Reading a nanobody interface with FKBP7

The starting design is a nanobody that sits against the FKBP-type domain of mouse peptidyl-prolyl cis-trans isomerase FKBP7. All structures and binding outcomes here are computed, and none has been measured at the bench.

Target sequence: GDLLNAHYDGYLAKDGSKFYCSRTQDEGHPKWFVLGVGHVIKGLDIAMMDMCPGEKRKVIIPPSFAYGKEGYAEGKIPPNATLMFEIELYAVT

Starting nanobody: QVQLQESGGGLVQAGGSLRLSCAASGSISSDYFRTWYRQAPGKQREWVATMFPEGRIKYASSVEGRFTLSRDNAKNTVYLQMNSLKPEDTAVYYCNLGNEFRQYWGQGTQVTVSS

Predicted complex (target, then binder):
């Protein structure tokens, strides 16, 4: 499991509404997480596996690779939601 | 809001042991991960170990077999037992609690392993 440092923004693909911005968290510091171990939803894990430091990427994540039929109420994600993430990768260690 | 306080760091001779604690104040969501990172001077931050919300644990290869994560839910505390310490383990150790949407960090605790 590589250690990644990234910013990301999350949107509902249906209407483009933004449900998450990492830049407004933790004094604006990019988030740290371990790749491939389930720290994030499967769609983000897969998307970041082939990213390089400095890369920015938009990804569309179907619900089966996100929060599925249950959704995630605390994150304002309805059931069966397709998500779009904008990812900026800062480091891989 | 959650606040984290690490403790248990210090100076220890190579081969020795230390137990780090990370105490959380406030309400902990059931979907939070509990992760230790470390950072030595002049080096990049390094993942050490993670406890998943369901209790599964993973370790970095550099510490597997020597370090053990555990928790005490009644005290909202995570422990990192560090055995067979090496000078290479010298670092500030940081506790992290959260998920992909919210993360809390402690201030860090210094571990110094002398040869």
């Amino acid at each position: 499991g590589d250690l990644l440092n990234a910013h990301y923004d999350g949107y509902l693909a249906k209407d483009g509404s933004k449900f998450y911005c990492s830049r407004t968290q933790d004094e604006g510091h990019p988030k740290w997480f371990v790749l491939g171990v389930g720290h994030v939803i499967k769609g983000l894990d897969i998307a970041m596996m082939d990213m390089c430091p400095g890369e920015k990427r938009k990804v569309i994540i179907p619900p089966s690779f996100a929060y599925g039929k249950e959704g995630y109420a605390e994150g304002k994600i309805p059931p069966n939601a397709t998500l779009m993430f904008e990812i900026e990768l800062y480091a891989v260690t | 809001q959650v606040q984290l306080q690490e403790s248990g760091g210090g100076l220890v001779q190579a081969g020795g042991s230390l137990r780090l604690s990370c105490a959380a104040s406030g309400s902990i969501s059931s979907d939070y991960f509990r992760t230790w990172y470390r950072q030595a001077p002049g080096k990049q931050r390094e993942w050490v170990a993670t406890m998943f919300p369901e209790g599964r644990i993973k370790y970095a290869s550099s510490v597997e077999g020597r370090f053990t994560l555990s928790r005490d839910n009644a005290k909202n505390t995570v422990y990192l037992q560090m055995n067979s310490l090496k000078p290479e383990d010298t670092a500030v150790y940081y506790c992290n609690l959260g998920n992909e949407f919210r993360q809390y960090w402690g201030q860090g605790t210094q571990v110094t392993v002398s040869s």

Numbering runs sequentially along each chain, with no antibody scheme, and residues are the binder's unless marked as the target's. In CDR3, Glu100 hydrogen-bonds to target Tyr8, Tyr20 and Tyr67, while Phe101 nestles among target Phe19, Tyr20, Tyr67 and Tyr72. CDR1 and CDR2 meet the target's loop from Val37 to His39, and the framework covers target Leu3, Trp32 and Val34. Each candidate is built on and compared with the incumbent, the best design so far.

Is changing Phe33 to Tyr and Phe101 to Pro predicted to harm or help the complex?

Result: Harm. The candidate has no dependable modelled position. Proline lacks both Phe101's aromatic ring and the backbone NH available for bonding to target Tyr20, a plausible cause, though neither change is tested alone.

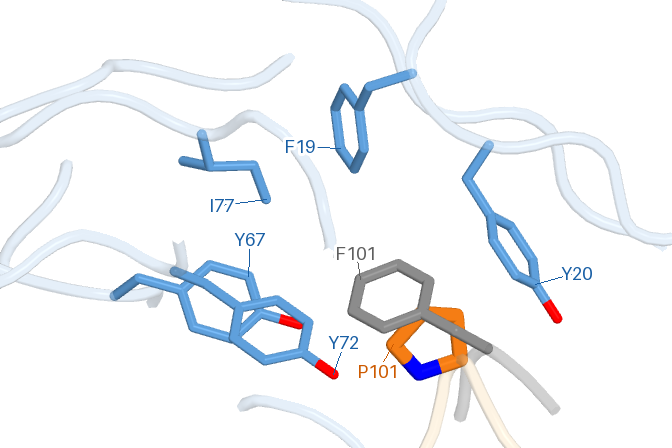
Phe101 to Pro near target Phe19, Tyr20, Tyr67 and Tyr72, with the old side chain gray, the new one orange and target residues blue. Throughout, dashed lines are the polar contacts of just the one model drawn; only those that persist from model to model count as bonds in the text.

Is the candidate with Asn99 to Ile and Glu100 to Asp worth pursuing?

Result: No, predicted binding is worse, and its placement is uncertain. Isoleucine cannot keep Asn99's hydrogen bond to target Tyr72, and the shorter aspartate may fall short of target Tyr67.

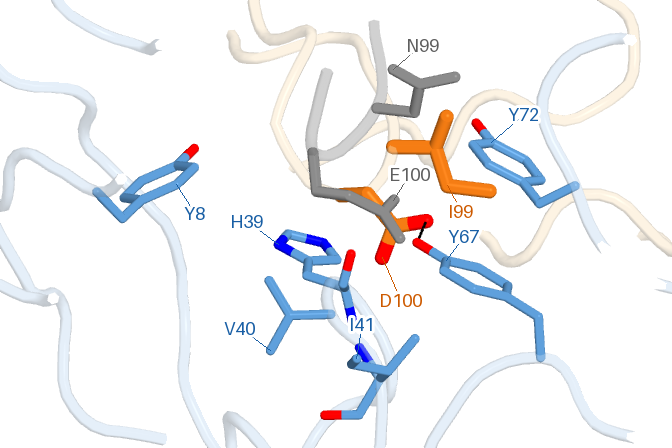
Glu100 to Asp and Asn99 to Ile, with target Tyr8, Val40, Tyr67 and Tyr72.

With Ile28 to Val and Gln103 to Arg, is predicted binding better, worse or the same?

Result: Worse, with no reliable binding arrangement. Ile28 has no lasting target contact, but Gln103 lies against target Lys31 and bonds to the backbone of target Trp32. Arginine may be repelled by that lysine.

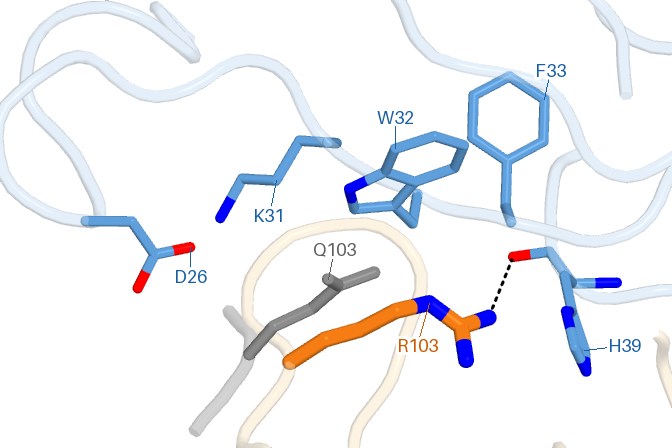
Gln103 to Arg beside target Asp26, Lys31 and Trp32.

Do Phe33 to Asn, Thr50 to Ala and Phe101 to Leu hurt or help predicted binding?

Result: They hurt, leaving the complex poorly defined. Smaller side chains replace those meeting target His39 and the target's aromatic cluster, so lost packing is a likely explanation. The starting design remains the incumbent.

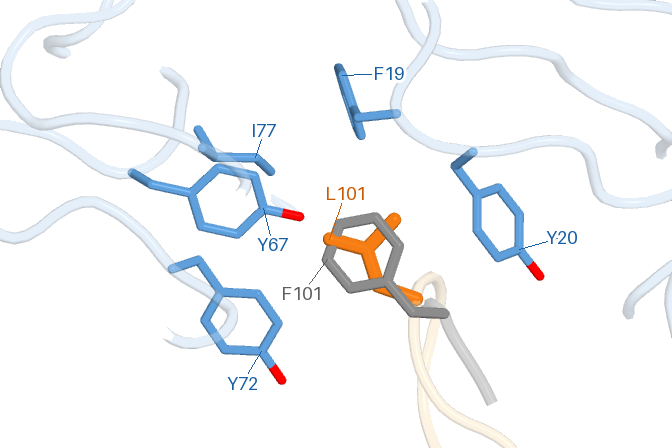
Phe101 to Leu among target Phe19, Tyr20, Tyr67 and Tyr72.

Are Phe52 to Tyr and Glu100 to Met harmful or helpful to the modelled complex?

Result: Helpful, by a large margin. Met100 gives up glutamate's bonds to target Tyr20 and Tyr67 but fills a hydrophobic pocket of target Tyr8, Val40, Ile41, Leu44 and Phe85, while its backbone bonds to target Tyr8 and His39. Tyr52 adds a hydrogen bond to the backbone of target Val37. Replacing a charge with a flexible nonpolar chain probably suits this pocket, although the changes share the credit. Both carry forward.

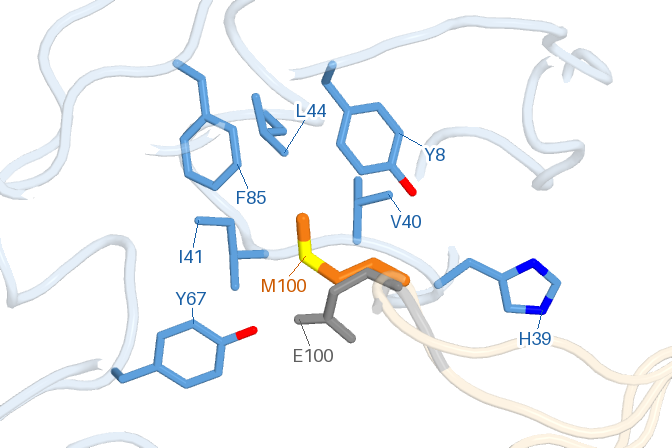
Glu100 to Met with target Tyr8, Val40, Ile41, Leu44 and Phe85.

Does a candidate with Asp31 to Asn and Met100 to Glu merit pursuit?

Result: No, it is predicted to bind far worse, and no trustworthy complex emerges. Asp31 only grazes target Tyr72, so suspicion falls on returning a charge to methionine's pocket.

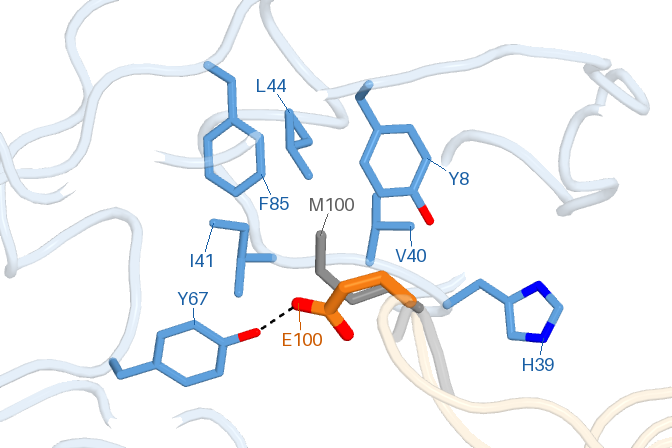
Met100 to Glu with target Tyr8, Val40, Ile41, Leu44 and Phe85.

Is the candidate with Phe33 to His and Phe101 to Asp computed to be better, worse or the same?

Result: Far worse. His33 keeps contact with target His39 but loses target Gly38. Asp101 bonds to target Tyr20, Gln25 and Lys31, yet abandons target Phe19, Tyr67 and Tyr72. Polar bonds seem a poor substitute for aromatic packing here.

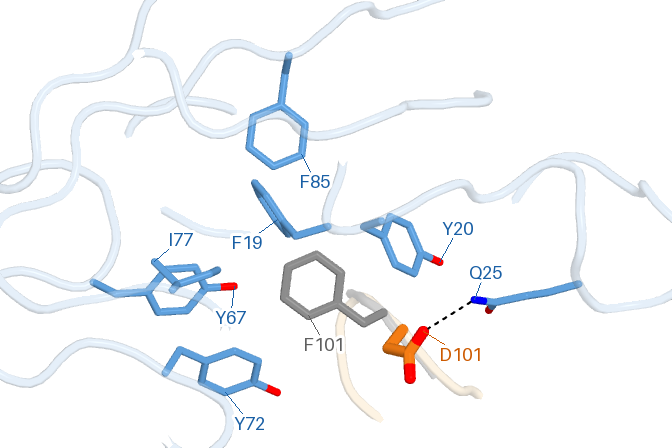
Phe101 to Asp near target Phe19, Tyr20, Gln25, Tyr67 and Tyr72.

Do Tyr52 to Phe, Met100 to Glu and Gln103 to Lys hurt or help modelled binding?

Result: They hurt badly, and the nanobody's position is unresolved. This undoes both adopted changes and puts a positive charge beside target Lys31, either of which could contribute.

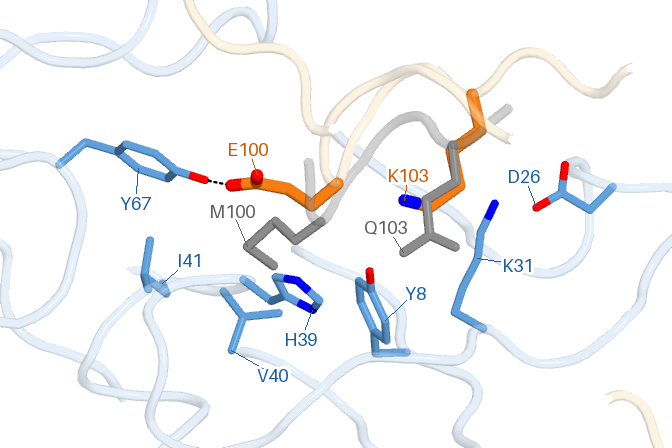
Met100 to Glu and Gln103 to Lys, with target Tyr8, Lys31, Val40 and Ile41.

Are Lys58 to Trp, Met100 to Ile and Phe101 to Ile expected to harm or help the complex?

Result: Harm it greatly, with no credible placement. Lys58 merely brushes target Val37, whereas the other two positions are deeply engaged. Branched isoleucine may match neither methionine's reach nor phenylalanine's flat face, suggesting that hydrophobicity alone is insufficient.

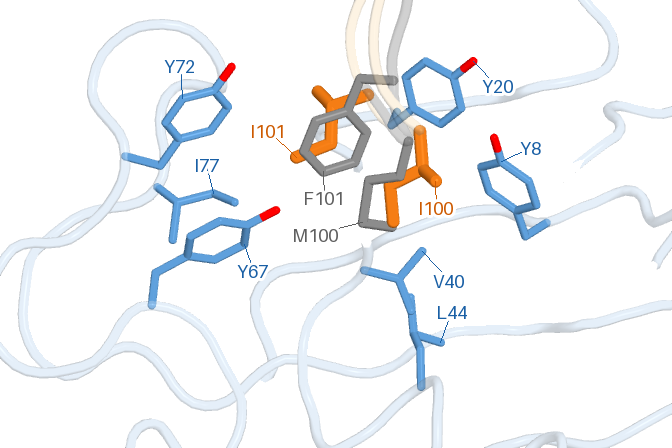
Met100 to Ile and Phe101 to Ile, with target Tyr8, Tyr20, Leu44 and Tyr67.

Is it worth pursuing Thr50 to Arg, Met100 to Thr and Arg102 to Lys?

Result: No, predicted binding is much weaker and the geometry doubtful. Arg102 has only a glancing contact with target Gln25. More plausibly, bulky Arg50 disrupts threonine's hydrogen bond to target His39, or short Thr100 underfills the pocket.

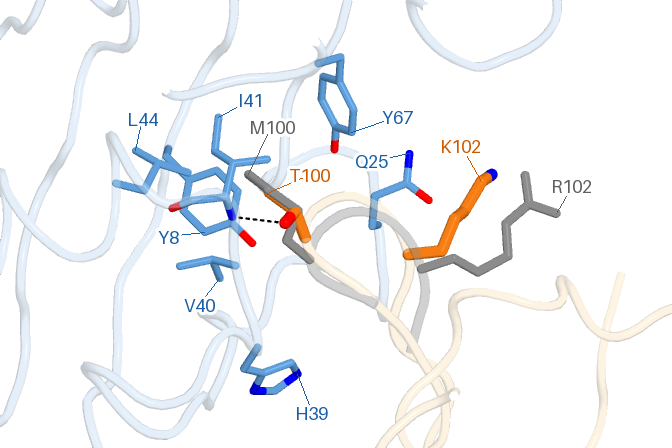
Met100 to Thr and Arg102 to Lys, with target Tyr8, Gln25, Val40 and Leu44.

Do Lys58 to Tyr and Asn99 to Lys leave predicted binding better, worse or the same?

Result: Much worse, without a settled complex. In the incumbent, Lys58 just reaches target Val37, and Asn99 skims target His39 and Tyr72. Such light contacts do not explain so large a loss.

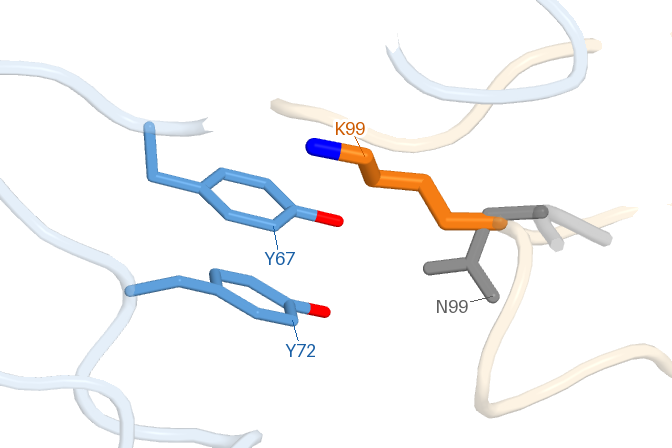
Asn99 to Lys near target Tyr67 and Tyr72.

Does changing Phe33 to Tyr and Gln103 to Val hurt or help computed binding?

Result: It hurts severely. Tyr33 retains target His39 but loses target Gly38. Val103 hardly reaches target Lys31 and cannot make glutamine's bond to the backbone of target Trp32, which may have steadied this end of CDR3.

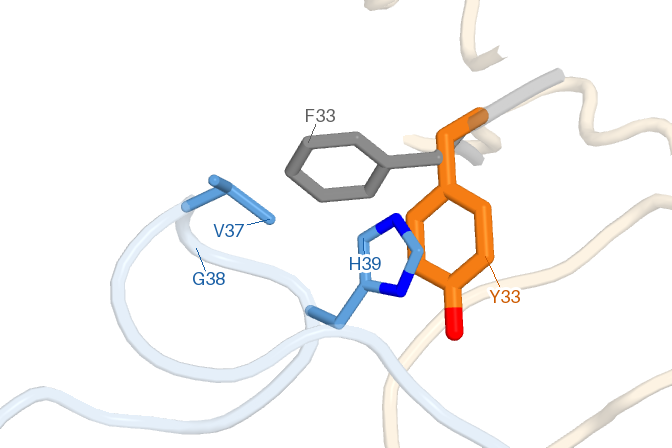
Phe33 to Tyr beside target Val37, Gly38 and His39.

Are Tyr52 to Leu and Arg56 to Lys predicted to be harmful or helpful?

Result: Helpful. Leu52 trades tyrosine's contacts with target Val37 for a place against target Gly38, and Trp47 now meets that valine. Position 56 has no persistent target contact either way. Met100 loses some contact with target Tyr8 and His39, so the reason for the gain is unclear. This candidate becomes the incumbent.

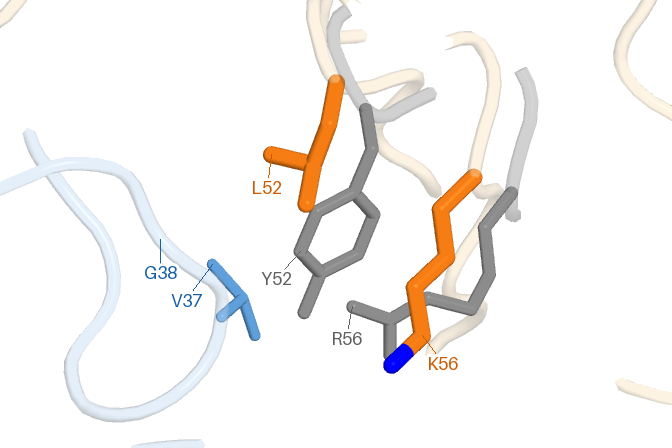
Tyr52 to Leu and Arg56 to Lys, with target Val37 and Gly38.

Is the candidate with Phe33 to Tyr and Lys58 to Phe worth pursuing?

Result: Not for binding, which is predicted to be about the same. Position 33 still rests on target His39 and position 58 on target Val37, so both swaps appear tolerated. Neither is kept.

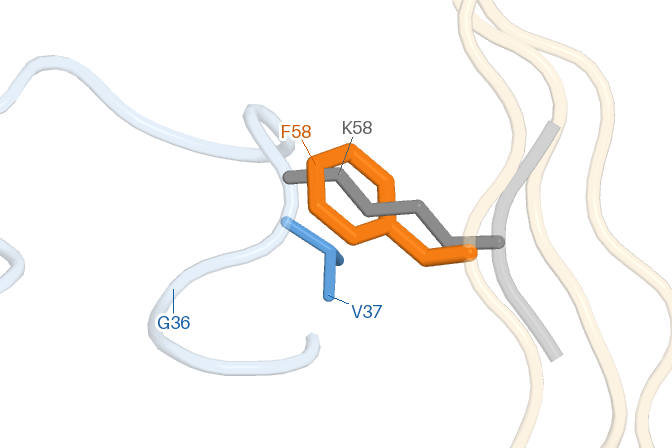
Lys58 to Phe beside target Gly36 and Val37.

With Asp31 to Gly and Phe101 to Arg, is modelled binding better, worse or the same?

Result: Far worse. Gly31 loses the hydrogen bond that aspartate makes to target Tyr72 in this incumbent, and Asn99's bond to that tyrosine also disappears. Arg101 reaches target Gly75 but leaves target Tyr67, while Met100 loses target Ile41. CDR3 appears less well seated.

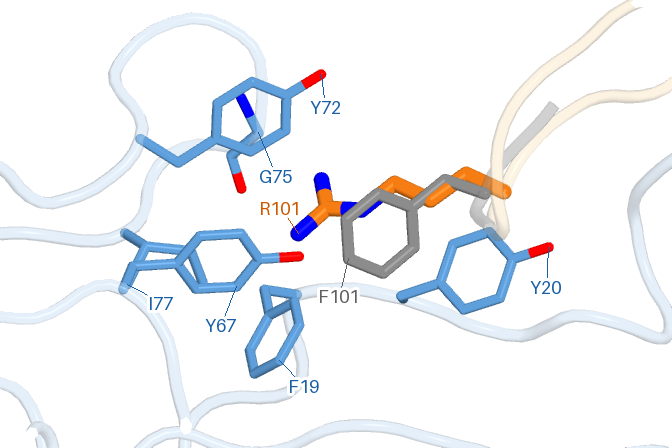
Phe101 to Arg among target Phe19, Tyr20, Tyr67, Tyr72 and Gly75.

Do Phe33 to Tyr, Leu52 to Phe and Phe101 to Tyr hurt or help predicted binding?

Result: They help. Tyr101 preserves the aromatic contacts and adds a hydrogen bond to target Tyr67. Tyr33 now bonds to the backbone of target His39, and Phe52 spans target Gly38 and His39. Lys58 and Gln103 gain bonds to target Val37 and Asp26, respectively. Adding hydroxyls while keeping the rings may explain the gain, though no change is isolated. All three carry forward.

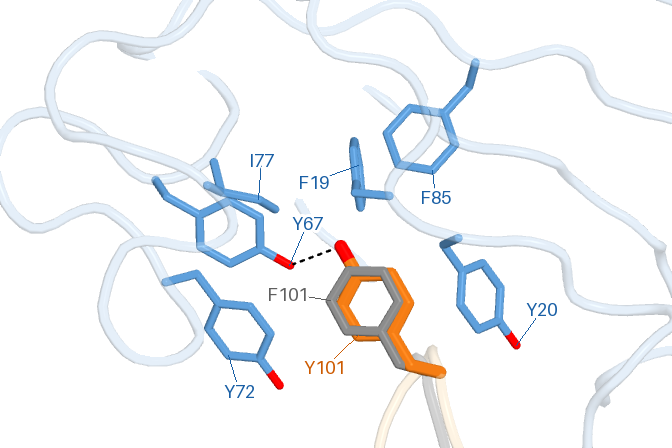
Phe101 to Tyr among target Phe19, Tyr20, Tyr67 and Tyr72.

Are Tyr33 to Leu and Tyr101 to Asp harmful or helpful to the predicted complex?

Result: Very harmful, and the nanobody cannot be placed with confidence. Both rings go, along with the hydroxyls that bond to target His39 and Tyr67, probably weakening both sites. The incumbent stands.

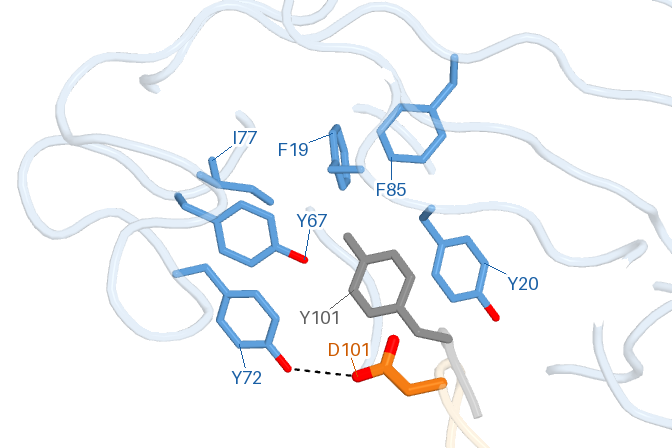
Tyr101 to Asp among target Phe19, Tyr20, Tyr67 and Tyr72.

The best design overall carries Phe33 to Tyr, Arg56 to Lys, Glu100 to Met and Phe101 to Tyr, with position 52 back at phenylalanine. Its interface is modelled with confidence, and it is predicted to bind far better than the start.

Final nanobody: QVQLQESGGGLVQAGGSLRLSCAASGSISSDYYRTWYRQAPGKQREWVATMFPEGKIKYASSVEGRFTLSRDNAKNTVYLQMNSLKPEDTAVYYCNLGNMYRQYWGQGTQVTVSS

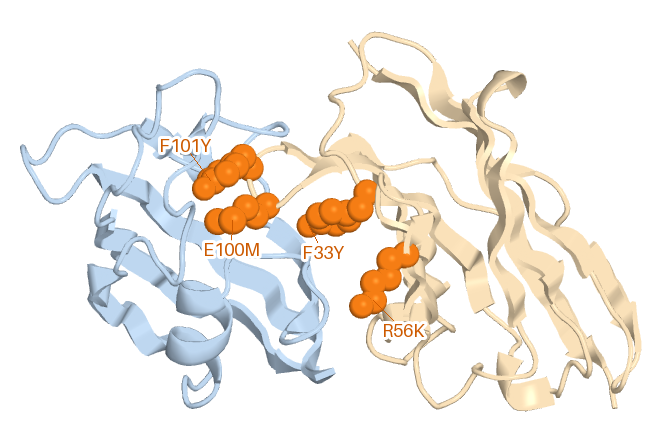
The whole final complex, with the target pale blue, the binder pale orange and side chains that differ from the start as orange spheres.

Since every candidate combines changes, preferences at single positions are inferences. The predictions favor a long, flexible, nonpolar methionine at 100 for the pocket around target Ile41, Leu44 and Phe85, and an aromatic ring at 101, with tyrosine also able to bond to target Tyr67. Near target Gly38 and His39, they favor tyrosine or phenylalanine at 33 and a small polar Thr50, while 52 accepts leucine or a ring. They also favor keeping Asp31 and Asn99 for target Tyr72, Gln103 for the backbone of target Trp32, and the framework's cover of target Leu3, Trp32 and Val34. They argue against charged, short or branched residues at 100, nonaromatic residues at 101, and a positive charge or valine at 103.